A phenylalanine offers its aromatic ring from a helix of the target, a DUF1476 domain-containing protein from Rhizobium. Around it lies a mixture of nonpolar and charged side chains, and against this surface sits a helical minibinder of 78 residues. All structures and outcomes described here come from computation, and none has been checked in the laboratory.

Target sequence: MGIIDEREEALEKEYIMKLERSFHIRARRDRMLARWAAELIGRNDFDVYFDEVISAGLLTSGDEKVFKKVLSDLQYADLAIDAQTVREKMEQLLLEAVRSLDEAG

Starting binder sequence: SLIKKLLYEKMQSKVEEFKEEGEGWSKEEIIERRNDIAFLRITFIEVAKEEGPTEEDKEQAEEIKEDLDYLVEKFFNQ

The predicted pose of the binder on its target:
């Protein structure tokens, strides 16, 4: 067990921590997205809607299933909110999630 | 709620899949599956914060937590 093995273990742990951080950021973004969409739709059961959004994206790489779920719900509610608006909101909320996580620690 | 229960069922099903398939994973597969395990673990932490669920939901959540702890111990600490 040499110095190279210890460095490789440290690099692996750093990679895992960055990965977990990215998933925390994504979950924070999705919570804010769910709240934004639920308010527009008129749902007051925010935690339930957040669970629906998380379920739609569970174990998928990327944001497409979350995007499609939220867009579909907005369109079903007859809201004049197009795909570009949802994608822009998701980008805005991702940046906010980063700031929120950095402020929490 | 019914949605929380369905979400936990999806998580539990995936955790059981990892437990069964994990016995046969190569080192390369383990590295790839760490991403999925980490995602599931972090997602579980976030969805478990918000509710004082029924006793049934609490028992299901504890089972998922125990299984996720097992997967992390087995595959993240080679």
């Amino acid at each position: 067990m040499g110095i190279i093995d210890e460095r490789e273990e440290a690099l692996e742990k750093e990679y895992i921590m960055k990965l977990e951080r990215s998933f925390h950021i994504r979950a924070r973004r999705d919570r804010m997205l769910a709240r934004w969409a639920a308010e527009l739709i008129g749902r007051n059961d925010f935690d339930v809607y957040f669970d629906e959004v998380i379920s739609a994206g569970l174990l998928t790489s990327g944001d497409e299933k979350v995007f499609k779920k939220v867009l579909s719900d907005l369109q079903y509610a007859d809201l004049a909110i197009d795909a570009q608006t949802v994608r822009e909101k998701m980008e805005q909320l991702l940046l906010e999630a980063v700031r929120s996580l950095d402020e929490a620690g | 709620s019914l949605i929380k229960k369905l979400l936990y069922e999806k998580m539990q099903s995936k955790v059981e899949e990892f437990k069964e398939e994990g016995e046969g994973w190569s080192k390369e597969e383990i590295i790839e599956r760490r991403n999925d395990i980490a995602f599931l673990r972090i997602t579980f932490i976030e969805v478990a914060k918000e509710e004082g669920p029924t006793e049934e939901d609490k028992e299901q959540a504890e089972e998922i937590k125990e299984d996720l702890d097992y997967l992390v111990e087995k595959f993240f600490n080679q």

That phenylalanine is target F23, and the binder's second helix surrounds it with A38, F39 and I42. Further along that helix, binder E46 reaches target H24 and R31. The binder's first helix runs beside target D51, S55 and L58. Each variant is made from the running best and compared with it, beginning with the starting design.

The first variant combines F39I and E46R. Binder F39 rests against target F23, R26, L58 and L59, while E46 hydrogen-bonds to target H24 and forms a salt bridge with R31. Predicted binding is much weaker, and the binder cannot be placed reliably. Isoleucine probably covers less surface than the ring, and arginine would bring a positive charge toward target R31, but either swap could be responsible.

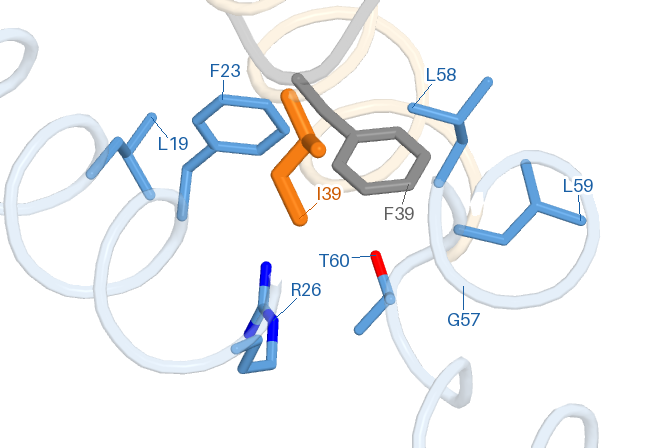
F39I near target F23, R26 and L58, with the old side chain gray, the new one orange and target residues blue. In every panel, a dashed line is a polar contact in that particular model; the text goes by what most predictions agree on, which may be fewer bonds.

Next come K10R and K27R. Binder K10 hydrogen-bonds to target S55 and lies against L58, whereas binder K27 has no lasting contact. The pair weakens predicted binding and leaves the binder's position uncertain. Both swaps preserve charge, and the contacts offer no clear explanation.

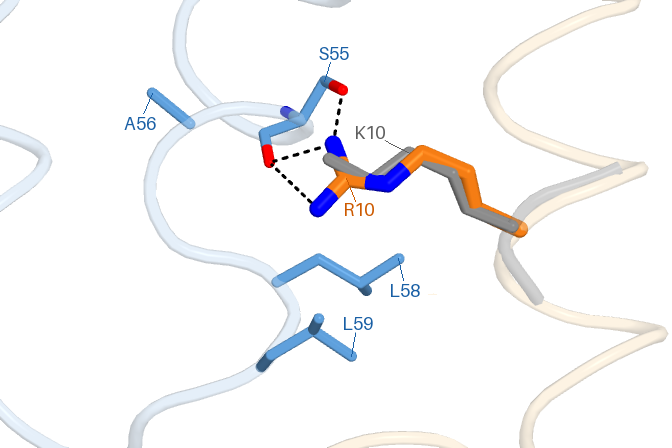
K10R beside target S55, L58 and L59.

K4N removes the first helix's salt bridge to target D51, and the accompanying F39W enlarges the ring lying between target F23 and L58. Predicted binding is far weaker, with no dependable model of the complex. Tryptophan may be too bulky for this space, although the missing charge pair could matter as well.

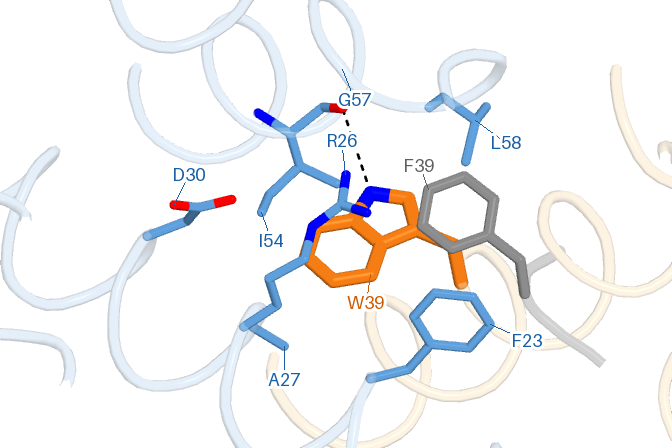
F39W among target F23, R26, I54 and L58.

Another variant pairs K10Q, at the lysine touching target S55 and L58, with A38W, at a small residue touching target F23. Predicted binding is essentially unchanged, so the starting design remains the running best. Binder Q10 keeps a hydrogen bond to target S55 and contact with L58, while W38 spreads over target I16, L19, E20 and F23. There appears to be room for a large ring here, but a wider contact need not bring a net gain.

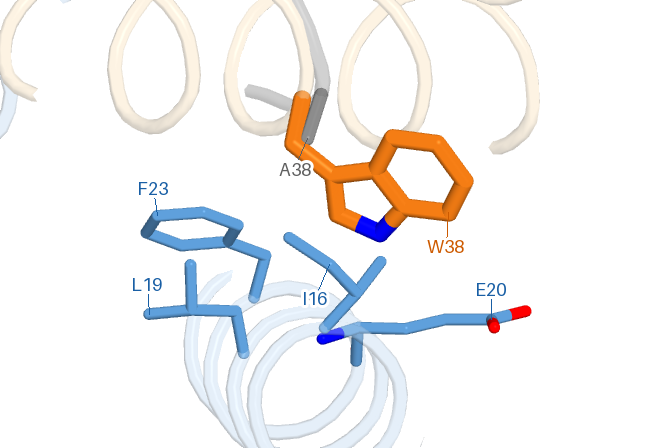
A38W beside target I16, L19, E20 and F23.

F39I now appears with K14Q. Both original residues touch target L59, and F39 also meets target F23, R26 and L58. The result is much weaker predicted binding and no trustworthy placement. Every replacement of F39 has accompanied a large loss, which suggests that its size and flat shape suit the site, though it is never changed alone.

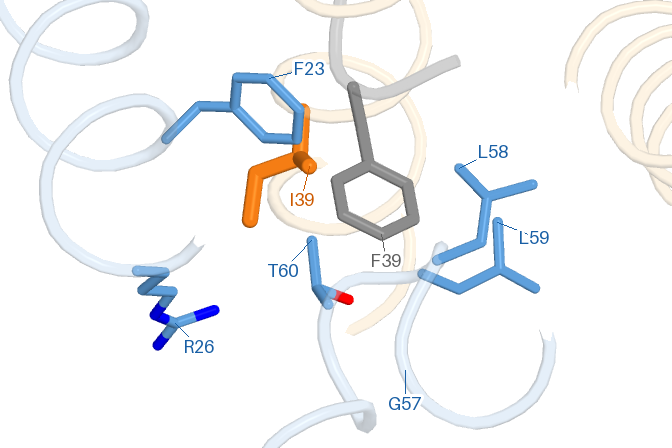
F39I with target F23, R26, L58 and L59.

I3E and N35L alter one residue on each helix. Binder I3 lies against target V48, D51 and E52, and N35 against target L19. Binding is predicted to be far weaker, and the new contacts cannot be assigned. A plausible cause is repulsion between the new glutamate and the acidic target residues beside it.

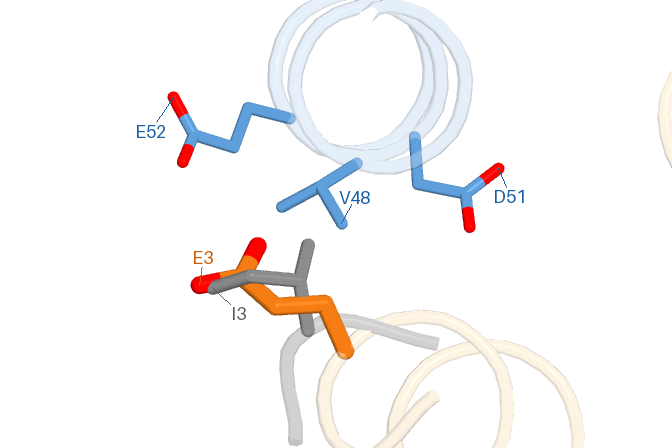
I3E near target V48, D51 and E52.

In the next variant, K10L removes the group that hydrogen-bonds to target S55, and R34K shortens the residue that forms a salt bridge with target E12. Predicted binding weakens sharply, without a well-defined complex. Lysine may replace arginine imperfectly despite their shared charge, but the effects of the swaps cannot be separated.

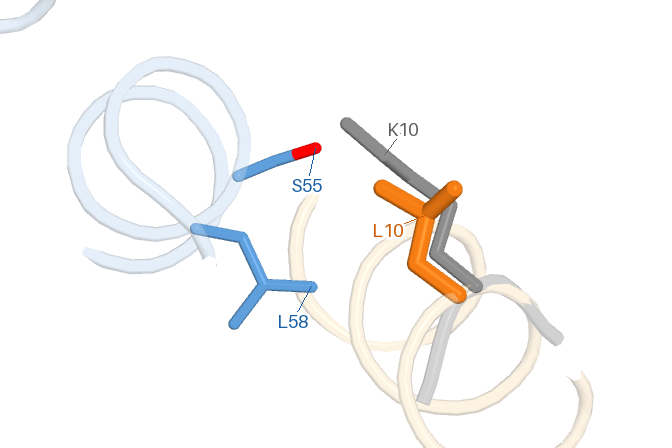
K10L overlaid on the earlier pose, beside target S55 and L58.

R34P and I42K both fall in the second helix, where R34 pairs with target E12 and I42 nestles against target E20, F23 and H24. This variant has much weaker predicted binding and no settled orientation. Proline tends to disrupt helices, and lysine puts a charge where a nonpolar side chain met the target's ring, so both are possible liabilities.

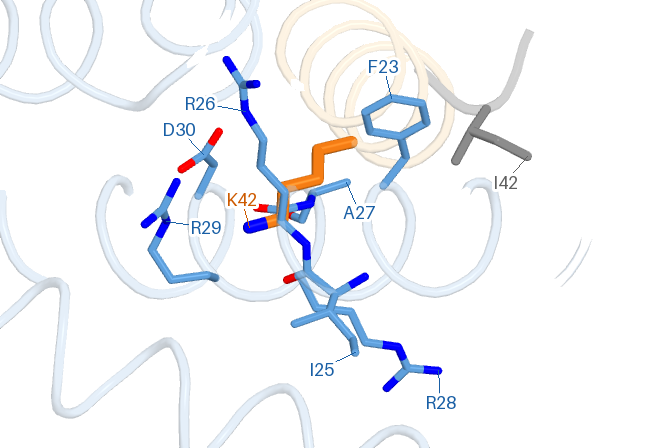
I42K overlaid on the earlier pose, near target F23, R26 and A27.

S1V changes the terminal residue, which only grazes target V48, and E50W replaces a glutamate lying close to the similarly charged target D47. Predicted binding is far weaker, and the binder's placement is unresolved. Removing a repulsion might be expected to help, so the original contacts do not explain this result.

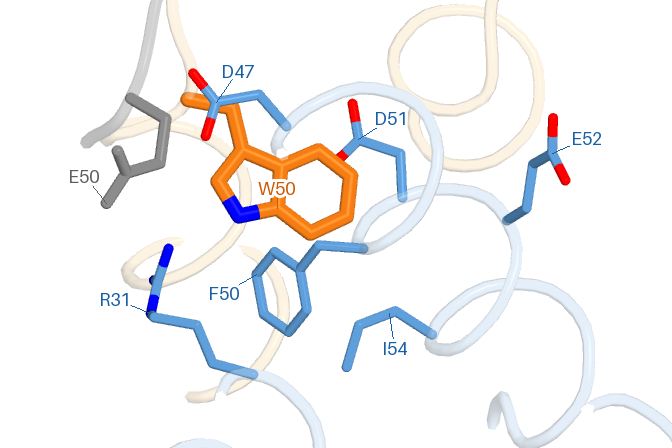
E50W overlaid on the earlier pose, near target R31, D47 and F50.

N35G is then combined with E46R. Binder N35 touches target L19, and E46 makes polar bonds to target H24 and R31. A large drop in predicted binding follows, with no reliable structure to inspect. Glycine may loosen the helix, while the charge reversal probably turns attraction to target R31 into repulsion.

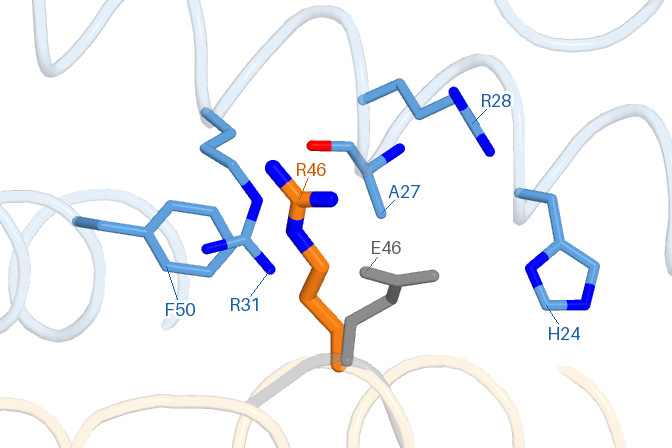
E46R overlaid on the earlier pose, near target H24, R28 and R31.

K4Y and E46Y put tyrosines in place of the residues that form salt bridges with target D51 and R31, respectively. Predicted binding is much weaker, and no arrangement of the chains is convincing. Tyrosine can hydrogen-bond but is normally uncharged, so the loss may reflect poorer charge matching.

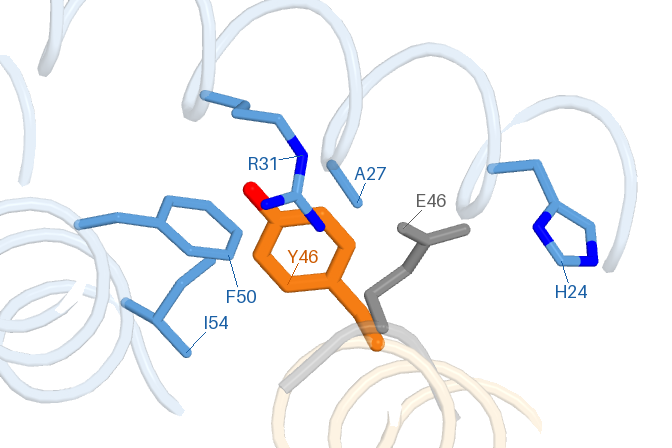
E46Y overlaid on the earlier pose, near target H24, A27 and R31.

M11Q makes a residue touching target L58 more polar, while E50M removes the negative charge next to target D47. Together they give weaker predicted binding and an uncertain pose. Any relief of repulsion may be outweighed by poorer nonpolar contact with target L58. The starting design is still the running best.

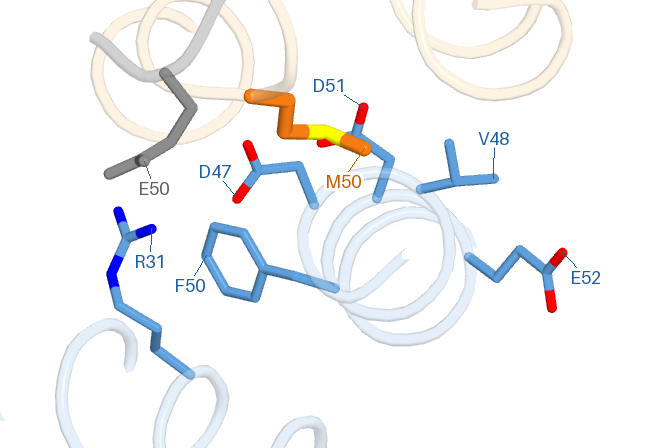
E50M overlaid on the earlier pose, near target R31, D47 and F50.

The following variant brings together K10L and E50W, replacing the lysine at target S55 and L58 and the glutamate at target D47. Predicted binding is much stronger, and this becomes the running best. The binder shifts, with W50 lying against target A27, R28, R31 and F50, and L10 only brushing target L58. Binder I3 trades target V48 for I54, and E46 gains contact with target R28, while L7 leaves target I54 and S55.

Tryptophan's broad ring plausibly suits this patch of aromatic and arginine side chains. Yet each swap has already appeared with another partner in a variant with much weaker predicted binding. The gain therefore belongs to the combination, perhaps through the altered pose, and both swaps are carried forward.

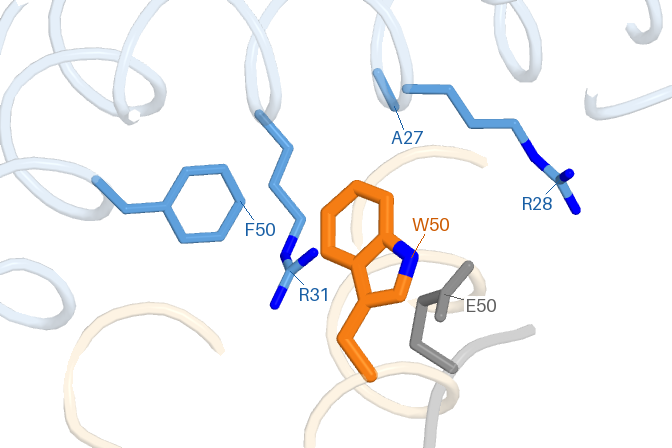
E50W among target A27, R28, R31 and F50, with the old binder overlaid on the new pose.

From this design, A38L enlarges a residue that skims target F23, and W50E removes the ring resting on target A27, R28, R31 and F50. Predicted binding becomes far weaker. Binder L38 meets target E20 and F23, but the pose moves and E50 again lies beside target D47. Lost ring contacts and renewed repulsion may contribute in this pose, even though binder K4 regains its salt bridge to target D51.

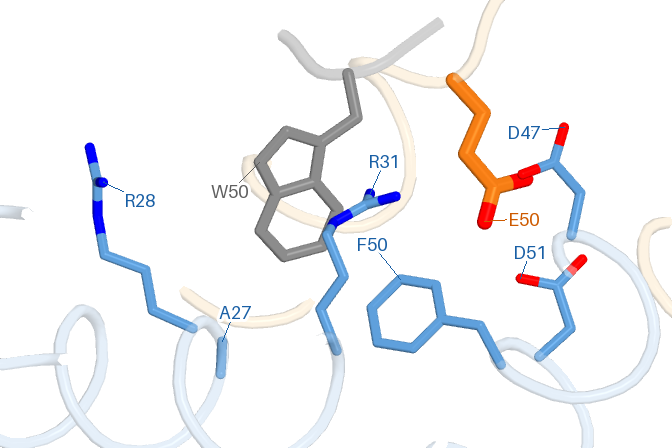
W50E with target R28, R31, D47 and F50.

K49E and W50D make neighbouring binder positions acidic. K49 sits near the like charge of target R28, and W50 covers the patch around target R31 and F50. Binding is predicted to be much weaker, and the complex is poorly defined. Charge alone would seem to favor acids near these arginines, so it does not explain the result; aspartate may be too short to make up for the lost ring.

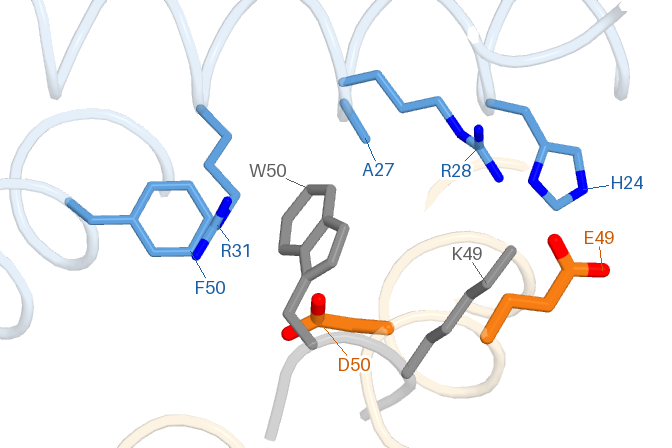
W50D and K49E overlaid on the earlier pose, near target R28, R31 and F50.

R34F is next paired with W50E. Binder R34 forms a salt bridge with target E12 and touches I16, while W50 lies against target A27, R28, R31 and F50. Predicted binding is again far weaker. Binder F34 keeps only the contact with target I16, and E50 now forms a salt bridge with target R31. That new pairing apparently cannot offset what the arginine and tryptophan supplied, and the running best is unchanged.

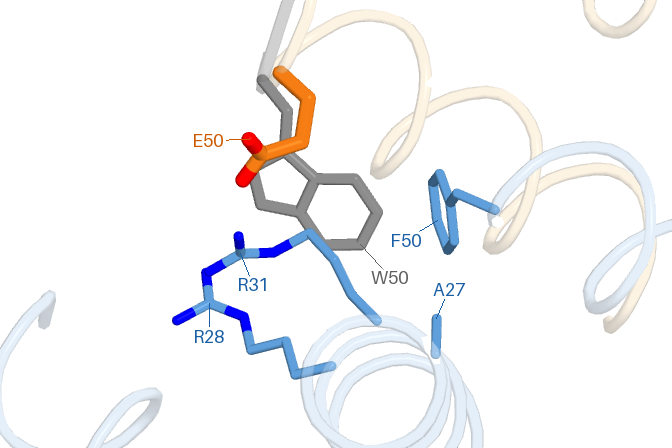
W50E beside target A27, R28, R31 and F50.

Another variant joins D36Q to W50E. Binder D36 has no persistent contact in the running best, and W50 occupies its patch around target R31. This time predicted binding is stronger, making the variant the running best. Binder Q36 lies against target L58 and hydrogen-bonds to its backbone, while E50 forms a salt bridge with target R31. The pose shifts, bringing binder L2 and I3 onto target D47 and taking R34 away from target E12 and I16.

Glutamine is longer than aspartate and can donate a hydrogen bond, which may help it engage the target backbone. The salt bridge to target R31 is unlikely to be the whole explanation, since the preceding variant has it too. Q36 is thus a likely contributor, although it is never tested alone. L10, Q36 and the restored E50 go forward.

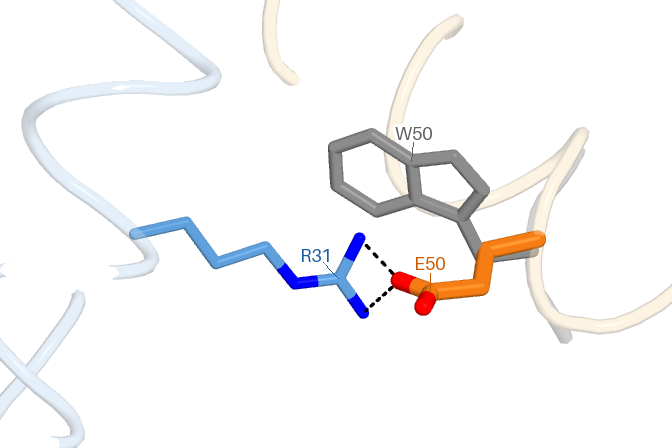
W50E beside target R31, with the old binder overlaid on the new pose.

E46D shortens the residue that hydrogen-bonds to target H24 and now forms a salt bridge with R28. Its partner, V47L, enlarges a residue in faint contact with target R31 and F50. Predicted binding is weaker, and neither swap is kept. Binder D46 retains target H24 but loses R28; L47 makes fuller contact with target R31 and F50, while T43 loses target I54. Glutamate's extra carbon probably lets it reach the histidine and arginine together.

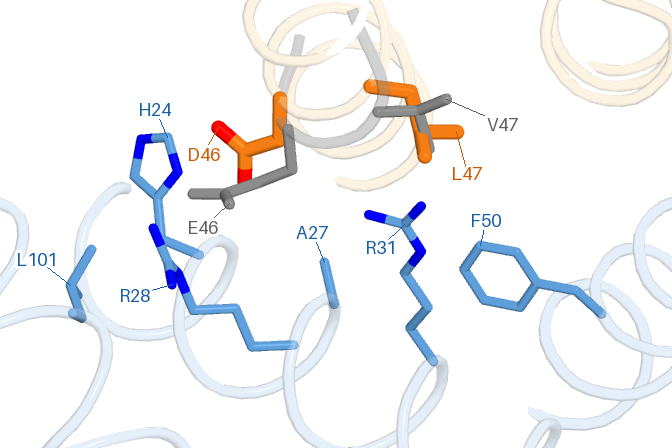
E46D and V47L near target H24, R28, R31 and F50.

L40W and E46L replace the leucine resting on target L58 and the glutamate spanning target H24 and R28. Predicted binding is much weaker, with no reliable placement. Leucine cannot supply the glutamate's polar bonds, and tryptophan may crowd target L58.

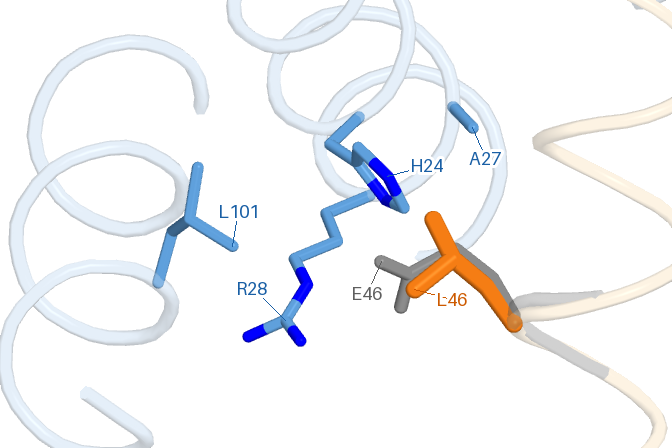
E46L overlaid on the earlier pose, near target H24, A27 and R28.

The overall best design is the one produced by D36Q and W50E. Because position 50 has returned to glutamate, it differs from the start only by K10L and D36Q. Its predicted binding is much stronger than that of the starting design, and its interface is modelled with confidence.

Final binder sequence: SLIKKLLYELMQSKVEEFKEEGEGWSKEEIIERRNQIAFLRITFIEVAKEEGPTEEDKEQAEEIKEDLDYLVEKFFNQ

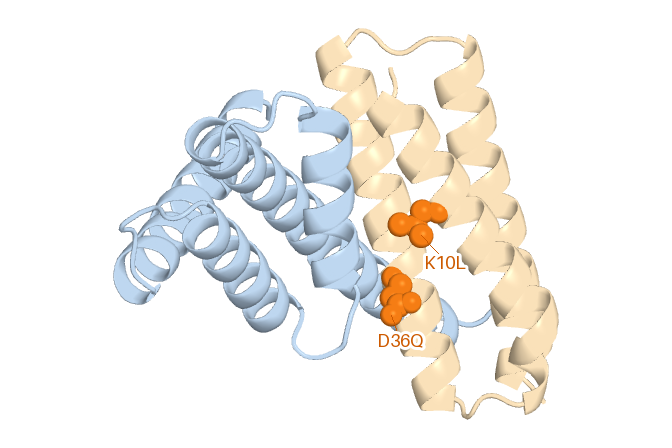
The final complex, with the target pale blue, the binder pale orange and side chains that differ from the start as orange spheres.

For this target, the predictions favor a nonpolar core on the binder's second helix. Phenylalanine at position 39 lies against target F23, R26, A27, I54 and L58, and isoleucine at 42 also covers target F23. Binder L40 and T43 extend the core toward target L58 and I54, respectively. On the first helix, L2, I3 and L6 present uncharged side chains to the target's surface around D47 and D51.

Around the core, the predictions favor polar side chains with sufficient reach: glutamine at binder position 36 for the backbone of target L58, and glutamate at 46 for target H24 and R28. Binder position 50 depends on its partners. Tryptophan is favored alongside L10, and glutamate, paired with target R31, alongside both L10 and Q36.

The predictions argue against resizing binder F39, shortening E46 or removing or reversing its charge, placing an acid at position 3 or a lysine at 42, and putting proline or glycine into the second helix. Since every variant carries two swaps, these preferences are inferred from combinations, and each needs reassessing when the binder's pose shifts.